User: The target is a GIY-YIG nuclease family protein from Gammaproteobacteria.

Target sequence: MSDEWHLYVLHCADGRLYAGISTDPQRRLGEHAAGGQRAAKALRGKGPFAVVFTQLIGSRAEAQRAEYRFKQLTRPQKNKVIDQACFNWLDDA

Starting minibinder: SLEEALREALRLLERARRRGMDFFIYADGDFIVRYEVRDGRPHAYVIIREGDRERVFPYELPEQ

This is the structural model for those sequences.
Amino acid sequence: MSDEWHLYVLHCADGRLYAGISTDPQRRLGEHAAGGQRAAKALRGKGPFAVVFTQLIGSRAEAQRAEYRFKQLTRPQKNKVIDQACFNWLDDA
Amino acid sequence: SLEEALREALRLLERARRRGMDFFIYADGDFIVRYEVRDGRPHAYVIIREGDRERVFPYELPEQ
Repeated sequence: MSDEWHLYVLHCADGRLYAGISTDPQRRLGEHAAGGQRAAKALRGKGPFAVVFTQLIGSRAEAQRAEYRFKQLTRPQKNKVIDQACFNWLDDA
Repeated sequence: SLEEALREALRLLERARRRGMDFFIYADGDFIVRYEVRDGRPHAYVIIREGDRERVFPYELPEQ
């Protein structure tokens, strides 16, 4: 459905964070784990990796906005989101 | 080694569980650890990929 989009974040072996959106984060993360053509290009050969954050956002447009805002965060801010297990993507503060 | 990968995956899984995550995956090539909560019950699996085949081993989680 149009309101089932999630934001998810992976921690990669090189220390980088990868953010993405999906209506089925368990399936999408399984595709990344498989490492084939369905895996994101940025993750190819980047193992090991682990999911460190997921959050239901809503519509595709809302999830795209949340993804964009997450990517704009500094690394300490991203770490805080992960540690608190909550991203307030609608807030300007 | 496989033993080192499992140890690291389980360490990260424990952190994910403490954060309250209902889903977790660790992937290192053909070695995968997957965790999910179904009907309020935790389930974990070690998955070994061999070409087009997957060998799936249920993993018993230690008490929290």

All structures and binding outcomes here come from computation, not experiment.

The first step puts valine in place of the binder's Ile32, which grazes target Ala33 from strand 2, and leucine in place of Ala44, off the interface in strand 3. Tell me how this compares with the starting design.

Model: Worse, by prediction. No reliable bound structure emerges, so contacts cannot explain the loss.

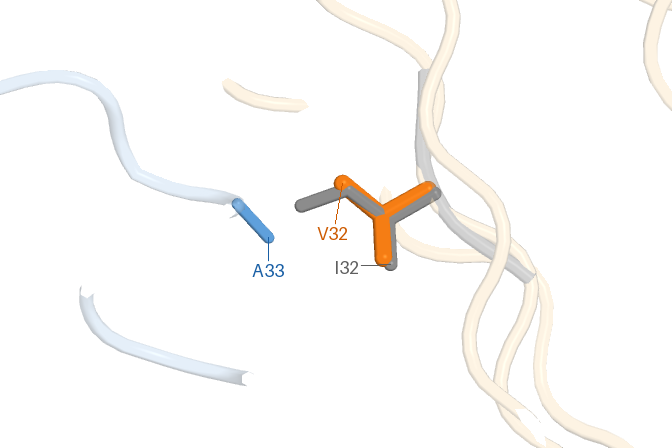
Valine in place of binder Ile32 near target Ala33, overlaid on the earlier pose, with the old side chain gray, the new orange and the target blue. The close-ups each come from a single predicted structure, whose polar contacts are dashed; the description keeps to bonds found in a majority of the models.

User: Binder strand 1 rests Phe23 on target Gln26 and Leu29, while its Ile25 touches Leu29 and pairs backbones with target Val51. Predict the effect of tryptophan in place of Phe23 and threonine in place of Ile25.

Model: Complex formation is predicted to be disfavored, with the binder's placement uncertain. Polar threonine may suit Leu29 poorly, though neither swap is isolated.

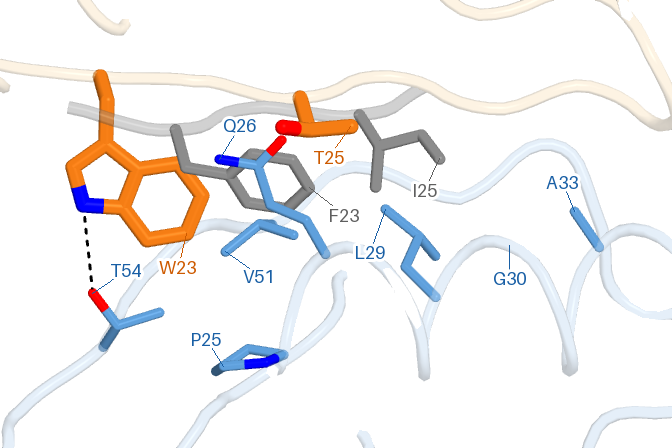
Binder Trp23 and Thr25 swapped in near target Gln26, Leu29 and Val51.

User: Would leucine alone in place of Phe23 help or hurt?

Model: Neither, as modelled, so the starting design stays. Leucine touches target Thr54 instead, and gains around target Leu29 and Gly30 may offset losses at Val51 and Phe53.

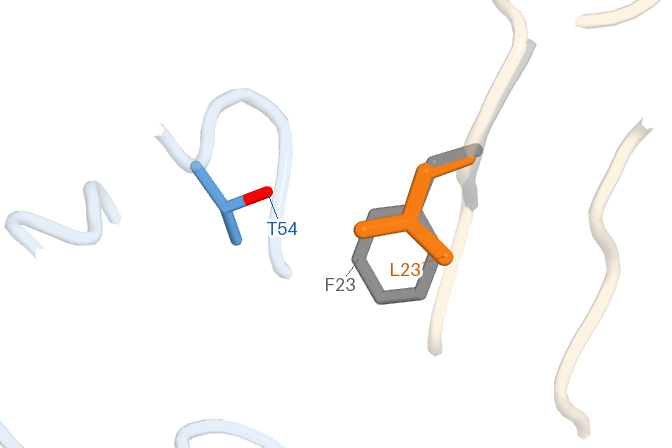
Leucine in place of binder Phe23 beside target Thr54, with the old binder overlaid.

User: Binder Asp28 lies against target Pro48, and binder Arg34 brushes target Gln26. Will serine in place of Asp28 and phenylalanine in place of Arg34 loosen binding?

Model: Yes, predicted binding is far weaker. Without a dependable model of the complex, the cause stays open.

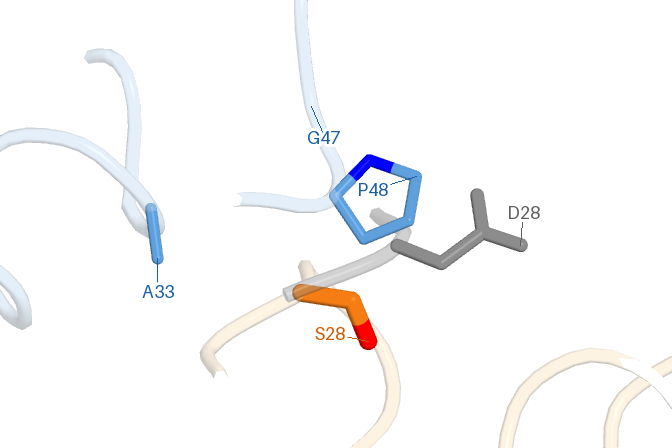
Serine in place of binder Asp28 near target Ala33, Gly47 and Pro48.

User: Arg19, in binder helix 1, touches target Ile82 and forms a salt bridge with Asp83; Arg49, in binder strand 3, touches target Ala34. Tell me how tryptophan in place of Arg19 and lysine in place of Arg49 fare.

Model: Far worse in the prediction, with no convincing complex. Lysine keeps its position's charge, so losing the salt bridge is the likelier cause.

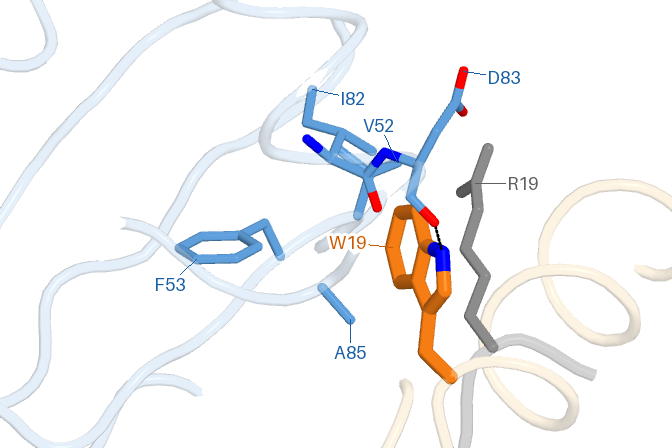
Tryptophan in place of binder Arg19 near target Ile82 and Asp83.

User: Predict the outcome of tryptophan in place of Phe23, beside target Gln26 and Leu29, now with glutamine in place of Arg15, a helix 1 residue without lasting target contact.

Model: Complex formation is predicted to be favored, and both swaps carry forward. Trp23 keeps those contacts and adds target Pro25, Val51 and Thr54, while Gln15 stays off the interface. The broader ring probably buries more surface, which also casts suspicion on threonine in the earlier pairing.

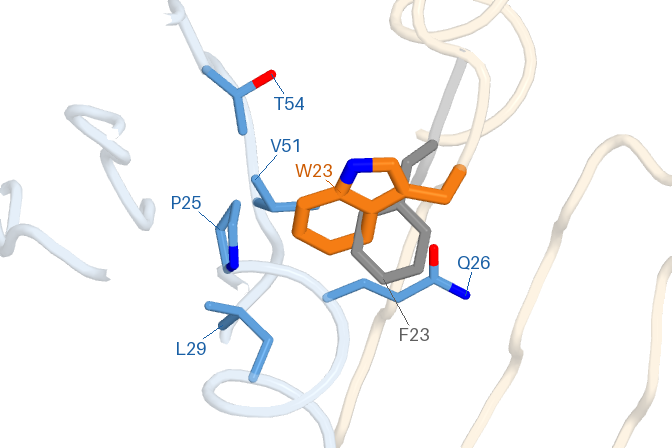
Tryptophan in place of binder Phe23 among target Pro25, Gln26, Leu29, Val51 and Thr54.

User: Met21, in a binder loop, nestles against target Val51 and Val52. Would leucine in its place improve or weaken binding?

Model: Weaken it, by prediction, so methionine stays. Leucine only skims target Val51, Val52 and Phe53, perhaps because its branched side chain lacks methionine's reach and flexibility.

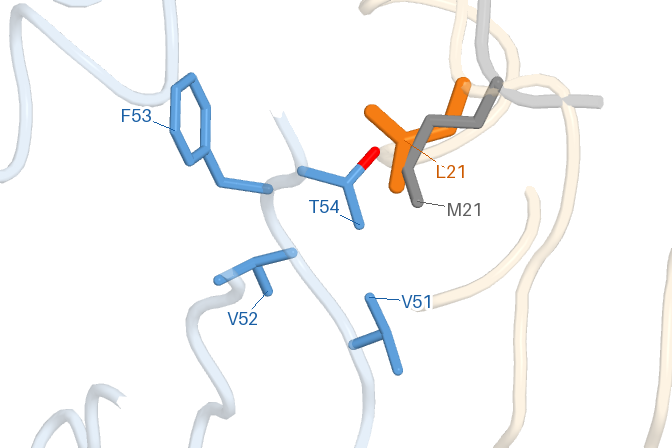
Leucine in place of binder Met21 beside target Val51, Val52 and Phe53.

User: Binder Leu12 grazes target Ala50 from helix 1, and binder Phe24 presses against the same alanine. Will phenylalanine in place of Leu12 and serine in place of Phe24 loosen binding?

Model: No, tighter binding is expected, making this the best design so far. Phe12 covers target His11 and Ala50, and Ser24 hydrogen-bonds to the target's Val51 backbone, although binder Tyr26 and Ala27 lose some packing. The swaps may cooperate, with small serine leaving room for the new ring.

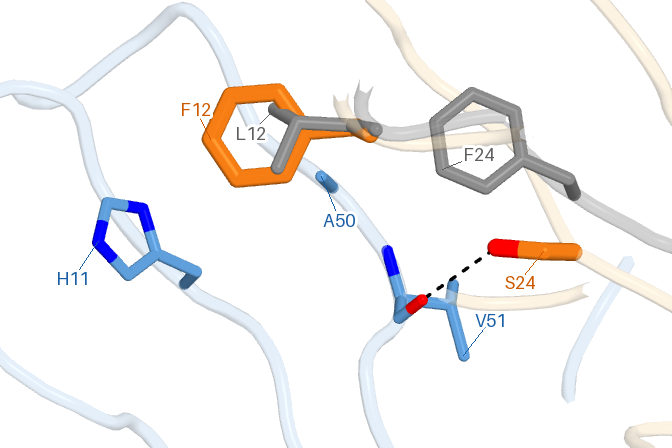
Binder Phe12 and Ser24 swapped in beside target His11, Ala50 and Val51.

User: Binder Ala27 pairs backbones with target Phe49. Tell me how histidine in its place fares, with leucine in place of Phe12, which covers target His11 and Ala50.

Model: Predicted binding is about equal, and neither swap is kept. His27 retains the pairing and reaches target Leu29 and Ala33, while Leu12 loses His11. Gain and loss may cancel.

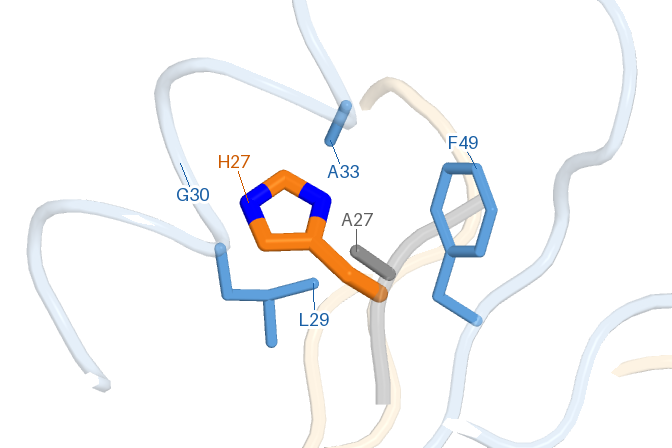
Histidine in place of binder Ala27 near target Leu29, Ala33 and Phe49.

User: Predict the effect of aspartate in place of Ser24, which bonds to the target's Val51 backbone, plus phenylalanine in place of Tyr26, which touches target Pro48.

Model: Complex formation is predicted to be strongly disfavored, leaving no trustworthy arrangement. Burying a negative charge against backbone could be costly, but tyrosine's missing hydroxyl may also matter.

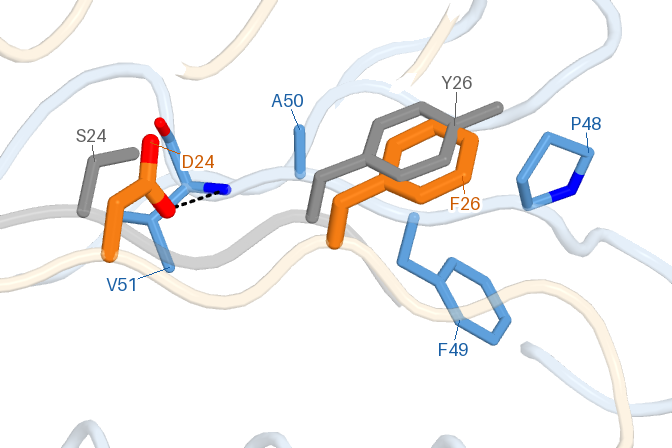
Binder Asp24 and Phe26 swapped in near target Pro48, Ala50 and Val51.

User: Binder Arg19 is the partner of target Ile82 and Asp83. Would methionine in its place strengthen or weaken the hold on the target?

Model: Weaken it greatly, as computed, and the binder cannot be placed reliably. This lone swap shows that Arg19 matters, probably because methionine offers length but no charge for Asp83.

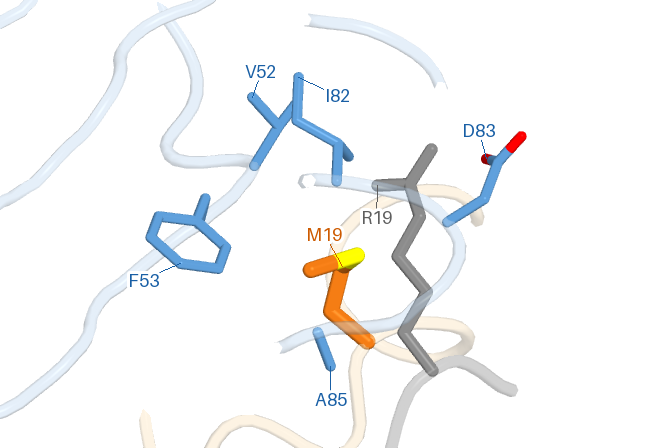
Methionine in place of binder Arg19 near target Ile82 and Asp83.

User: Will the target be held less tightly with leucine in place of Ser24, the hydrogen-bond partner of target Val51?

Model: Yes, much less tightly in the prediction. Leucine touches Val51 but cannot make that side-chain bond, and binder Met21 loses target Phe53. The position seems to favor something small and polar.

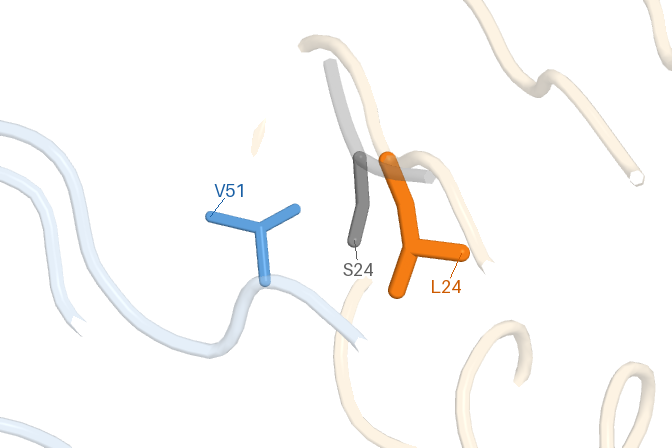
Leucine in place of binder Ser24 beside target Val51.

User: Binder Ile32 now has no consistent target contact. Tell me how tryptophan in its place compares with the best design so far.

Model: Far better, by prediction, and the swap carries forward. Trp32 lies against target Leu29 and Gly30; binder Ala27 also gains Leu29, and binder Arg34 hydrogen-bonds to target Gln26. Glycine leaves an open patch on the target helix, which a large, flat ring can plausibly reach and cover.

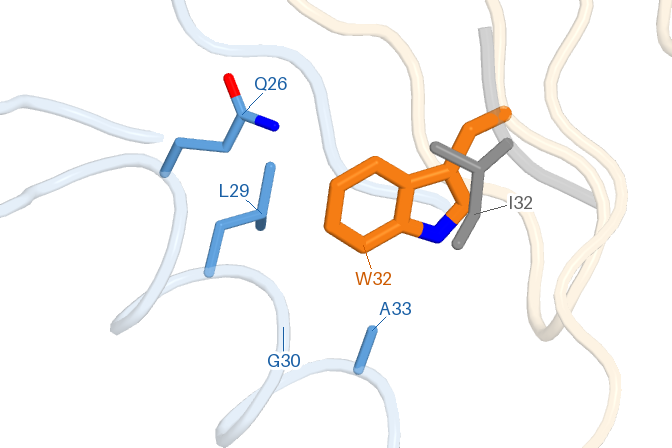
Tryptophan in place of binder Ile32 near target Gln26, Leu29 and Gly30.

User: Binder Phe12 touches target His11 and Ala50, and binder Trp23 spans target Pro25, Gln26, Val51 and Thr54. Predict the result of leucine in place of Phe12 and phenylalanine in place of Trp23.

Model: Complex formation is predicted to suffer greatly. Leu12 merely brushes Ala50, and Phe23 keeps only Pro25 and Thr54. The smaller side chains probably leave both patches underfilled.

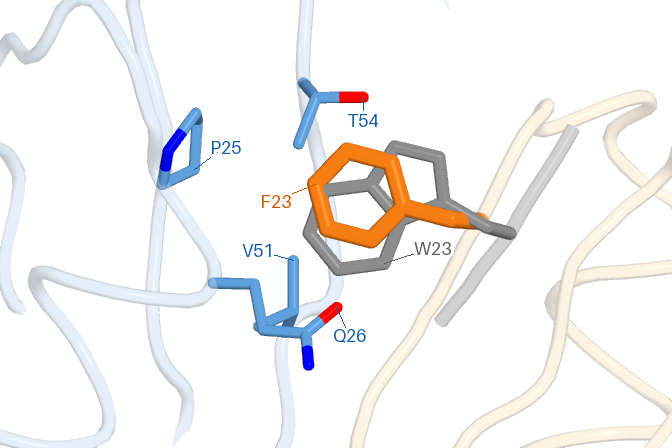
Phenylalanine in place of binder Trp23 among target Pro25, Gln26, Val51 and Thr54.

User: Would it help or hurt to put phenylalanine in place of Trp32, over target Leu29 and Gly30, and tyrosine in place of Arg34, bonded to target Gln26?

Model: Hurt, as modelled. Tyr34 still bonds to Gln26, but Phe32 makes no lasting contact and the binder shifts. The smaller ring may fall short of the helix, though either swap could contribute.

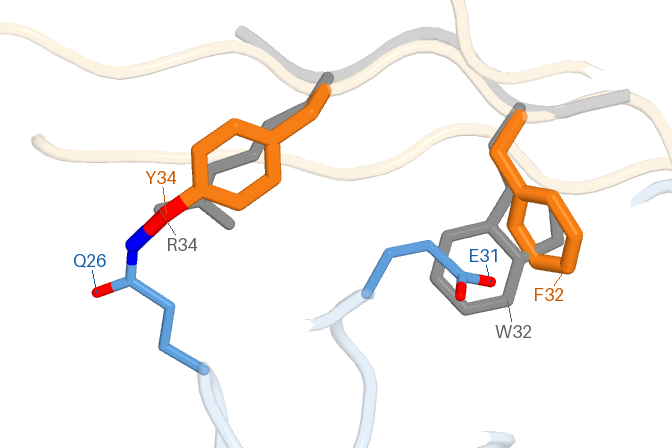
Binder Phe32 and Tyr34 swapped in near target Gln26 and Glu31, with the old binder overlaid.

User: This step puts leucine in place of Phe12, over target His11 and Ala50, and valine in place of Arg49, which skims target Gly30. Will binding loosen?

Model: Yes, it is expected to. Leu12 keeps only Ala50, and Val49 has no stable contact. Losing the ring against His11 may matter, but its share is unresolved.

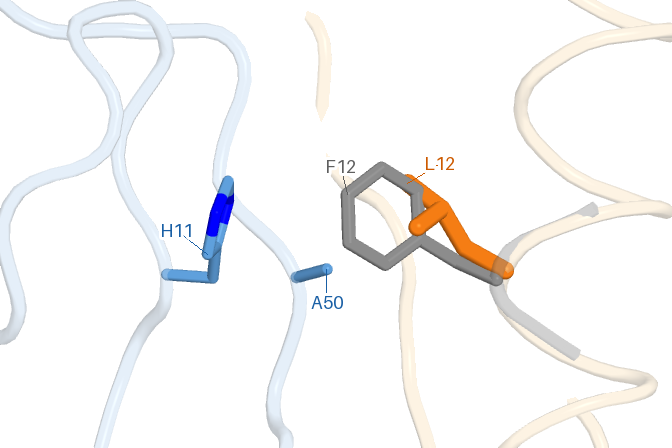
Leucine in place of binder Phe12 beside target His11 and Ala50.

User: Binder Arg19 meets target Ile82 and Asp83, and binder Met21 lies along target Val51 to Phe53. Tell me how glutamine in place of each fares.

Model: Predicted binding is far worse. Gln19 keeps Ile82 without the salt bridge, and Gln21 trades its packing for a hydrogen bond to the target's Val52 backbone. That bond apparently cannot replace the lost charge pairing and nonpolar contact.

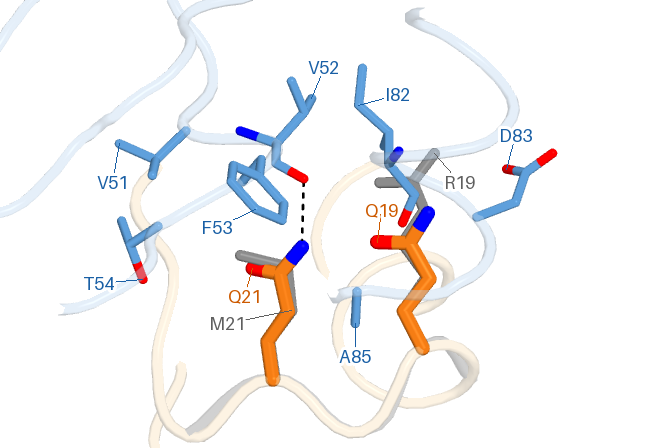
Glutamine in place of binder Arg19 and Met21 near target Val52, Phe53, Ile82 and Asp83.

User: Which design is best overall, and what does this target want?

Model: The best carries Phe12, Gln15, Trp23, Ser24 and Trp32, and is predicted to bind far better than the start.

Its sequence: SLEEALREALRFLEQARRRGMDWSIYADGDFWVRYEVRDGRPHAYVIIREGDRERVFPYELPEQ

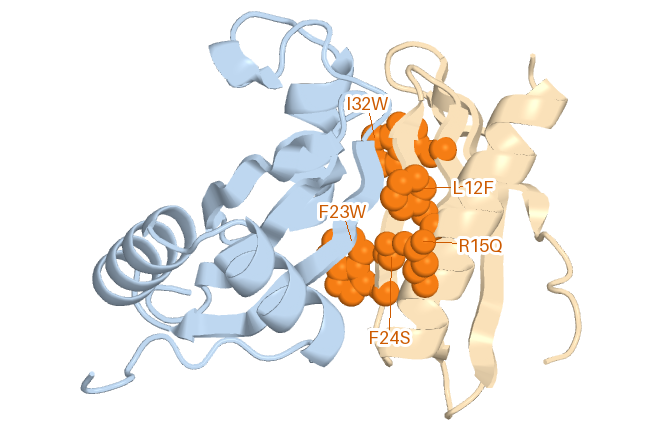
The final complex, with the target pale blue, the binder pale orange and changed side chains as orange spheres.

The predictions favor a binder strand whose Ile25 and Ala27 pair backbones with target Val51 and Phe49, supported by small, polar Ser24 and by Tyr26 and Asp28 against target Pro48. Around it they favor large aromatics: Trp23 between the target's helix and strand, Trp32 over target Leu29 and Gly30, and probably Phe12 at target His11. Binder Arg19 supplies positive charge for target Asp83, and Met21 supplies flexible, nonpolar packing.

They argue against neutral residues at binder position 19, leucine at 21, bulk and possibly charge at 24, and shrinking the tryptophans, though the evidence on charge at 24 and on shrinking those rings comes from paired swaps.